# A nanobody against a PucR family regulator

The site on this target, a PucR family transcriptional regulator from Actinomycetes, poses a mixed chemical problem. Acidic side chains sit among nonpolar ones on a helical face bordered by loops, so a binder has to cover greasy surface while giving polar partners to the charges it approaches. Everything said here about binding is deduced from computed structures, with no experimental measurement behind it.

Target sequence: MIDTSALHSAGTGPPVPAESSVEVDRIRRRFTELSVRAAEEAAGLVRRLLDELAEQLAQPSVPDLGAAVIPDQLAVLVFDIYAAGGGSDLTERLTALRRSLP

Starting nanobody: QVQLQESGGGLVQPGGSLRLSCIASGRTDNIRMMGWFRQVPGKERTFVSGIFLINDNTYYVNSVKGRFTISRDRAKNTVYLQMNSLKPEDTAVYYCAALEPYAVFDYWGQGTQVTVSS

Here is the predicted structure of the unmutated complex.
């Protein structure tokens, strides 16, 4: 069986296409630029996509650990969607989400 | 199934330091996030700090920023919480938790007591 005891290391090899990685990085950077109130609004928008991706993976909602954690929770779900062989329209969905942020 | 074992709790004076450890064993290949929660008797567990294993990004609640540092040893499947400048309000049972893909924190350790008093 595959030995992954060193825990998964995203960014050393891609299941995630560069275009999706760029959009996730842009969303993460946007969160660092926002005021606390704007980041809370942005988190709500991102959570809608998180819920859709979790549903696509047949999984429960992602836990609420605060707005600052949201971009990395997104990075995890994007990674998992591509690892499961999905993601055909995911870059477009990420771009639309990024454009909708305050 | 994942098993989590905490260690490193104890009694310490205000201003002191402790380092908590959490060893993960069993089926650890899909863990995406590990973290620490704490619980005061009669209250709910609250998030303290977490580390995302896909990118090593770390997070802290405001009350511990600058005082606590989460880190991991990839080879040992171990996560650490270095707790410096401890205050009486940090007194709690500290729980290690692990999140597999897509799920809420599914795995919890038994807890380790941290007591900060004169």

Numbering runs sequentially along each chain, without an antibody numbering scheme. Each mutant is made from, and compared with, the template, meaning the best design so far.

At the start, the binder's CDR2 lies across the target helix near D72, and R32 in CDR1 forms a salt bridge with target D80. Binder M33, F37, F47 and F105 gather around target L65.

## The helical face and its edges

Q: Binder Y59, in CDR2, rests on target A68, V69 and D72 and hydrogen-bonds to D72. What does Y59L do?

A: The mutant ranks worse, and Y59 stays. No reliable pose emerges. Leucine has neither the ring nor the hydroxyl, so it probably serves this partly nonpolar, partly acidic patch less well.

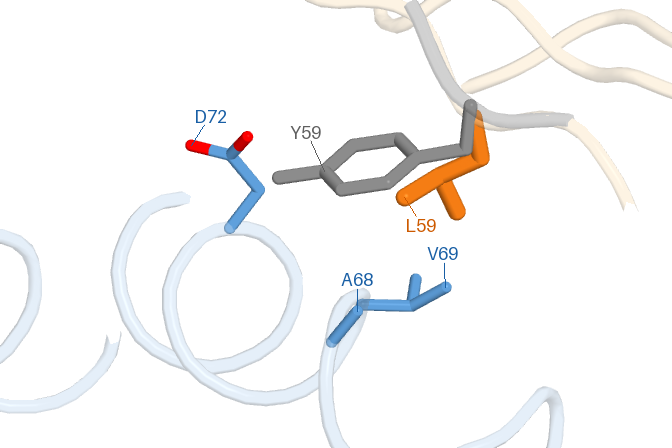
Y59L laid onto the earlier design's pose near target A68, V69 and D72, with the old side chain gray, the new one orange and target residues blue. Only one of the repeated predictions is pictured each time, with dashes for its possible hydrogen bonds; some don't hold up in repeat predictions, and the text doesn't count them.

Q: Binder T28, in CDR1, has no steady contact with the target. How does T28I fare?

A: It ranks about the same and is not kept. The pose shifts, but isoleucine also finds no lasting partner.

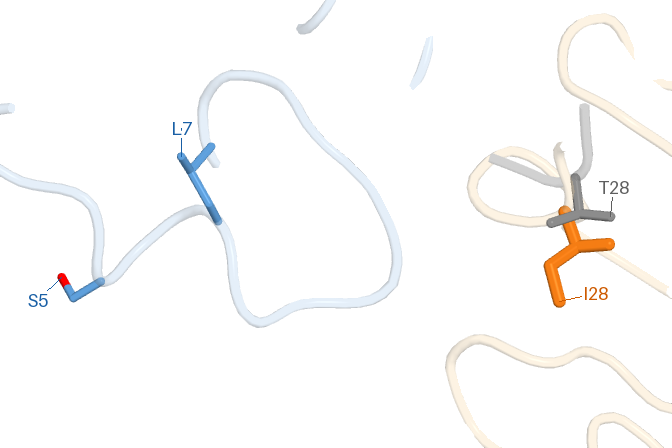
T28I, with target S5 and L7.

Q: Binder P101, in CDR3, only grazes target D80. What follows from P101R?

A: This mutant ranks better and becomes the template. Arginine also just brushes D80, and as the pose shifts, binder M33 loses target L65 and binder F52 loses target Q73 and V76. These contacts do not explain the gain. Positive charge near D80, or a backbone freed from proline, may contribute.

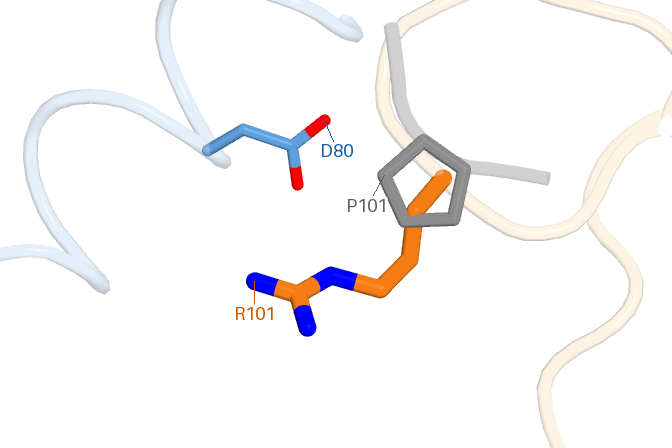
P101R, with target D80.

## Around the target's acidic residues

Q: Binder N30, in CDR1, has no steady contact, while Y102, in CDR3, now lies against target L57, Q59 and D80, with a backbone hydrogen bond to D80. What about N30S/Y102R?

A: The pair is computed to be unfavorable and is dropped. The complex cannot be placed with confidence. Losing the tyrosine's packing may matter, but the effects of the mutations cannot be separated.

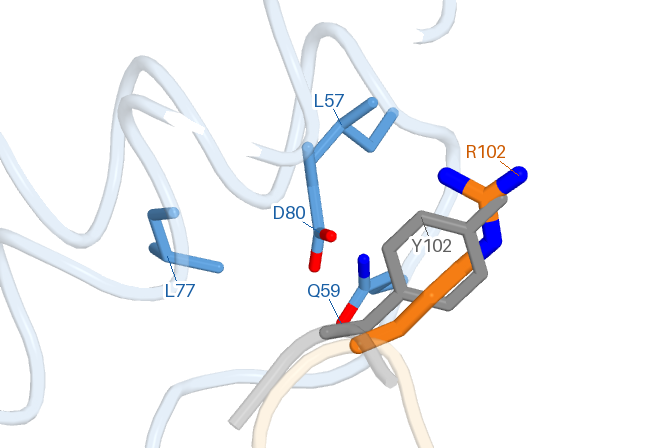
Y102R, with target L57, Q59, L77 and D80.

Q: Besides its salt bridge to target D80, binder R32 leans on target V76 and F79. What happens with R32Q/Y102G, which also changes the tyrosine beside target L57, Q59 and D80?

A: The mutant ranks far worse and is set aside, with no dependable pose. Glutamine lacks the charge and glycine lacks a side chain, so the pair plausibly weakens the hold around D80 from both loops.

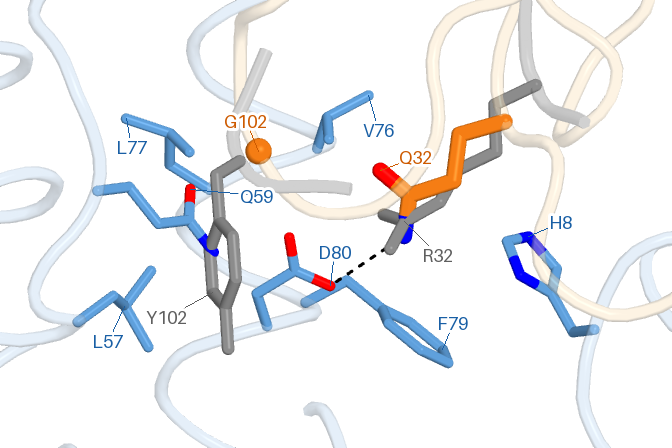
R32Q/Y102G, with target residues including L57, Q59, V76, F79 and D80.

Q: Neither binder M34, in CDR1, nor V104, in CDR3, touches the target steadily. How does M34I/V104P compare?

A: It is computed to be strongly unfavorable, so the template stands. The pose is uncertain, and lost side-chain contacts offer no explanation. Proline might distort CDR3, or isoleucine might disturb the nanobody's own packing.

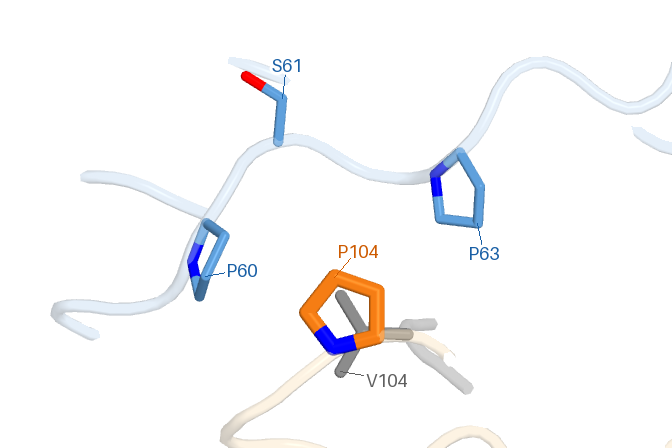
V104P, with target P60, S61 and P63.

Q: Binder R32 meets target V76, F79 and D80, while binder Y59 covers target A68 and V69 and hydrogen-bonds to D72. What is the effect of R32S/Y59W?

A: This pair ranks far worse and is discarded. No convincing pose is found. Serine cannot form the salt bridge, and tryptophan is bulkier than tyrosine and lacks its hydroxyl. Either change could be responsible.

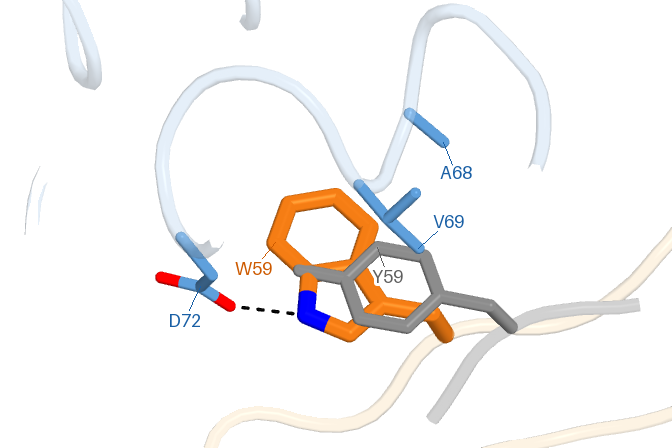
Y59W, with target A68, V69 and D72.

## The nonpolar patch and the target loop facing CDR3

Q: In this template binder I54, in CDR2, has no steady contact, and Y102 still meets target L57, Q59 and D80. Where does I54F/Y102R land?

A: It ranks far better, and both mutations enter the template. In a shifted pose, F54 packs against target L7, A75 and V76, and R102 lies along target Q59 and P60. Binder A103 gives up target V62 but gains a backbone hydrogen bond to Q59. Binder M33 regains target L65, and binder F105 regains target P63.

The phenyl ring probably fills a nonpolar patch that isoleucine was missing. Y102R also appeared in a losing pair, which hints that F54 matters, but neither mutation is isolated here.

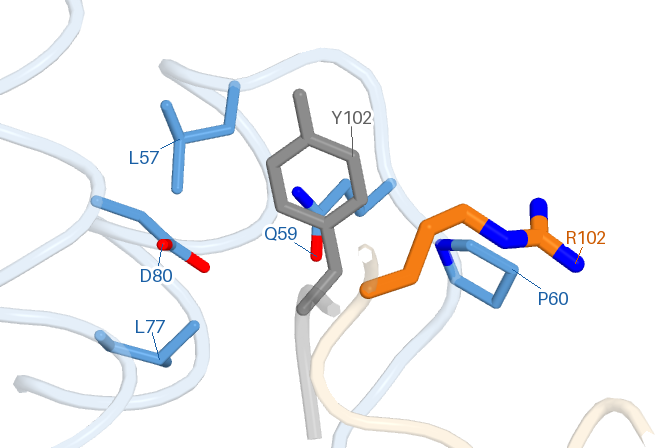
Y102R, with target L57, Q59, P60, L77 and D80.

Q: With binder R102 lying along target Q59 and P60, what does R102G do?

A: The change is computed to be unfavorable, and arginine stays. Glycine makes a backbone hydrogen bond to target D80, binder F54 picks up target D72, and binder A103 trades target L77 for V62. These gains apparently fail to replace a long side chain resting on the target loop.

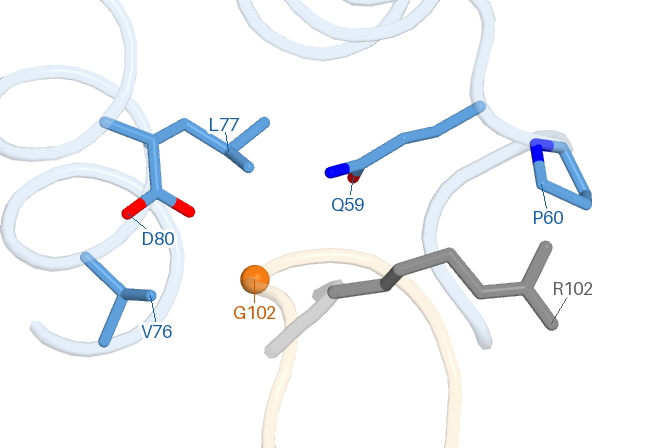
R102G, with target Q59, P60, V76, L77 and D80.

Q: Binder V104 now sits against target P60 and P63. What comes of V104W?

A: The mutant ranks worse and is not adopted. Tryptophan reaches target V62, P63, Q73 and V76, but the pose moves. Binder M33 leaves target L65, R102 leaves target P60, and A103 loses its hydrogen bond to target Q59. The large ring seems to win contacts at its neighbors' expense.

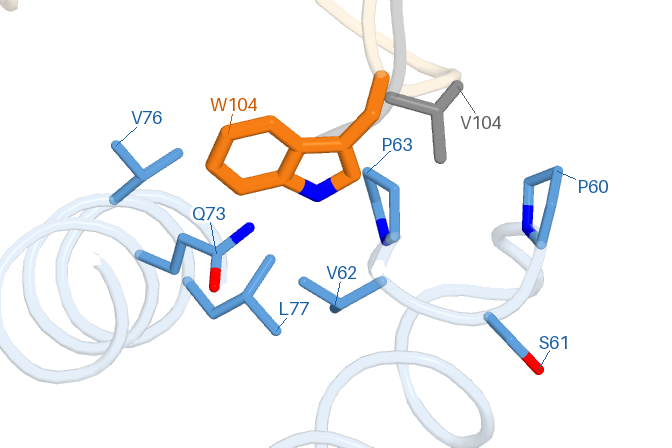
V104W, with target residues including P60, V62, P63, Q73 and V76.

Q: Binder A103, in CDR3, touches target L77 and hydrogen-bonds through its backbone to target Q59. How does A103L fare?

A: It is computed to be unfavorable, so alanine remains. Leucine contacts target V62, Q73, V76 and L77, and binder F54 gains target D72, but the pose shifts and the bond to Q59 disappears. A small side chain probably lets the backbone come close enough to make that bond.

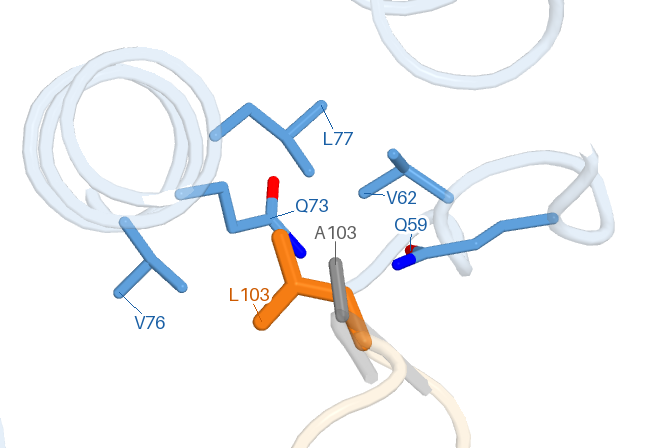
A103L, with target Q59, V62, Q73, V76 and L77.

## The target's N-terminal stretch and the D80 rim

Q: Binder D29, in CDR1, is near the like-charged target D3, and binder F54 covers target L7, A75 and V76. What does D29E/F54V bring?

A: The pair ranks far worse and is left behind, with no trustworthy pose. Valine is probably too short to span the patch, while glutamate preserves the potential repulsion. The share of each is unknown.

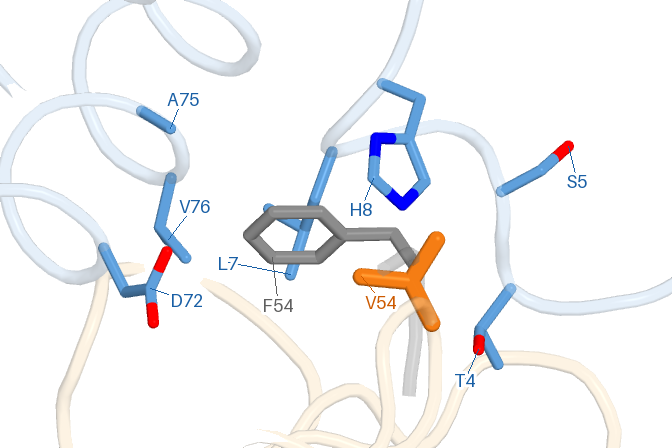
F54V, with target residues including L7, D72, A75 and V76.

Q: Binder R32 touches target V76 and pairs with D80, while binder R102 contacts target Q59 and P60. What about R32Y/R102M?

A: This mutant is computed to be strongly unfavorable, and both arginines stay. Y32 keeps V76 but has no salt bridge, and M102 rests on D80 instead of the loop. Binder F54 gains target D72 as binder Y59 stops packing there, and binder A103 loses target Q59 and L77. Removing positive charge beside an acidic surface is a likely cost, though neither mutation is tested alone.

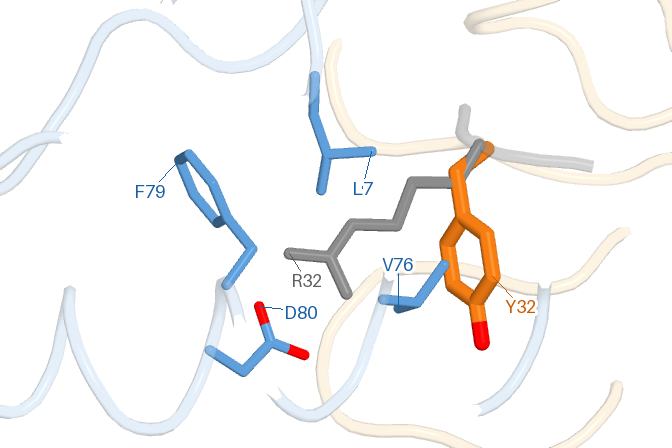
R32Y, with target L7, V76, F79 and D80.

Q: Binder R101 lightly brushes target Q59 and D80, and binder V104 rests on target P60 and P63. How does R101Q/V104A compare?

A: It ranks far worse, leaving the template unchanged. Q101 hydrogen-bonds to Q59, while A104 has no steady contact. Binder R102 swings from P60 to target L77 and a salt bridge with D80. Binder A103 gains P60 but loses its bond to Q59, and binder F37 loses target L65. The new polar contacts apparently do not make up for this rearrangement.

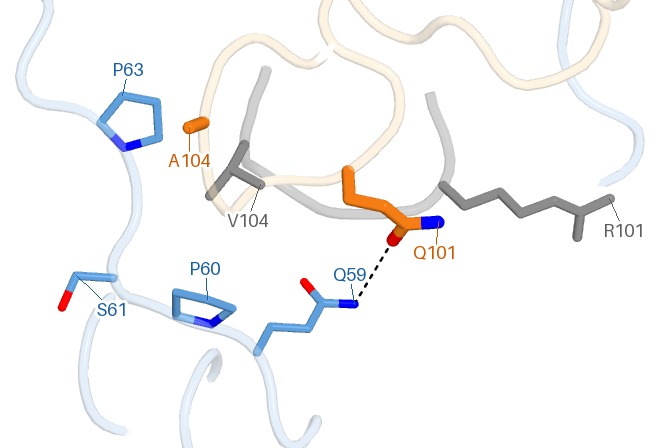
R101Q/V104A, with target Q59, P60, S61 and P63.

Q: What does R101Y do on its own, given binder R101's faint contact with target Q59 and D80?

A: The mutant ranks far worse, and R101 is retained. Tyrosine hardly reaches D80, the pose shifts, and binder R102 loses target P60. Arginine now outranks both proline and tyrosine in single mutants, which suggests that its charge or flexibility matters more than direct contact.

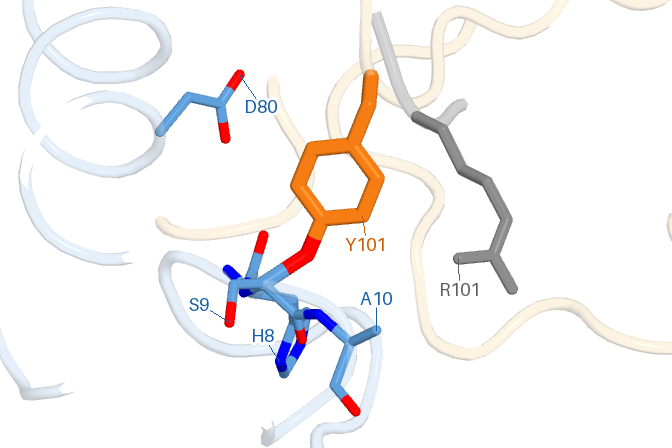
R101Y, with target H8, S9, A10 and D80.

Q: Binder N30 now skims target A6. What is the result of N30S?

A: It is computed to be favorable and joins the template. The pose shifts, and serine settles against target A10, perhaps because a smaller side chain fits closer to this loop. The earlier loss with N30S came on another template and alongside Y102R, so context appears to matter.

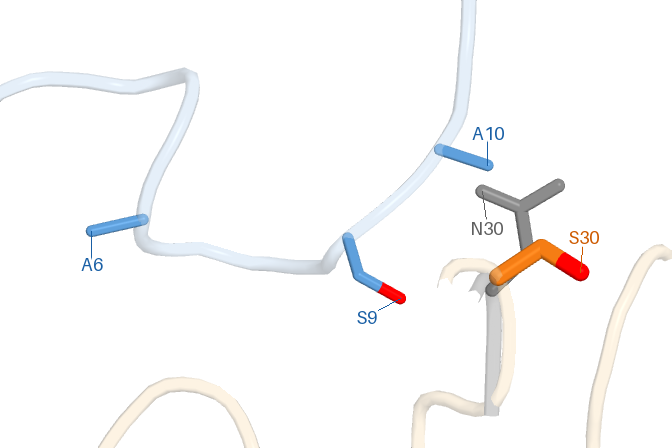
N30S, with target A6, S9 and A10.

## What this target wants

The best design carries N30S/I54F/P101R/Y102R. It ranks far better than the start, and its interface is predicted with confidence.

Final nanobody: QVQLQESGGGLVQPGGSLRLSCIASGRTDSIRMMGWFRQVPGKERTFVSGIFLFNDNTYYVNSVKGRFTISRDRAKNTVYLQMNSLKPEDTAVYYCAALERRAVFDYWGQGTQVTVSS

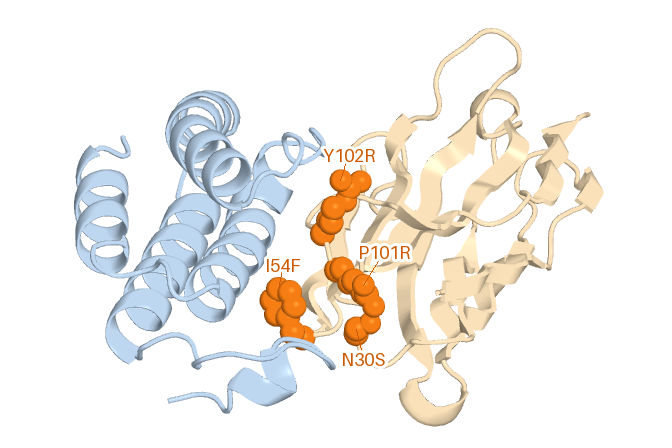
The whole final complex, with the target pale blue, the binder pale orange and side chains that differ from the start as orange spheres.

Along the helix, the predictions favor a nonpolar aromatic ring at binder position 54 over target L7 and V76, with polar partners for the acids. Binder N55, N57 and Y59 hydrogen-bond to target D72, and binder R32 pairs with target D80, although R32 is only ever changed alongside another residue. Binder F52 on the helix, and M33, F37, F47 and F105 around target L65, supply nonpolar packing that no mutant tests directly.

In the binder's CDR3, the predictions favor arginine at 101 near target D80, arginine at 102 along target Q59 and P60, a small alanine at 103 whose backbone can reach Q59, and a moderately sized valine at 104. In CDR1 they favor a small serine at 30 beside target A10.

They disfavor leucine at binder position 59, tyrosine at 101, glycine at 102 and added bulk at 103 or 104. Extra contacts are a poor guide here when they displace the ones their neighbors already make.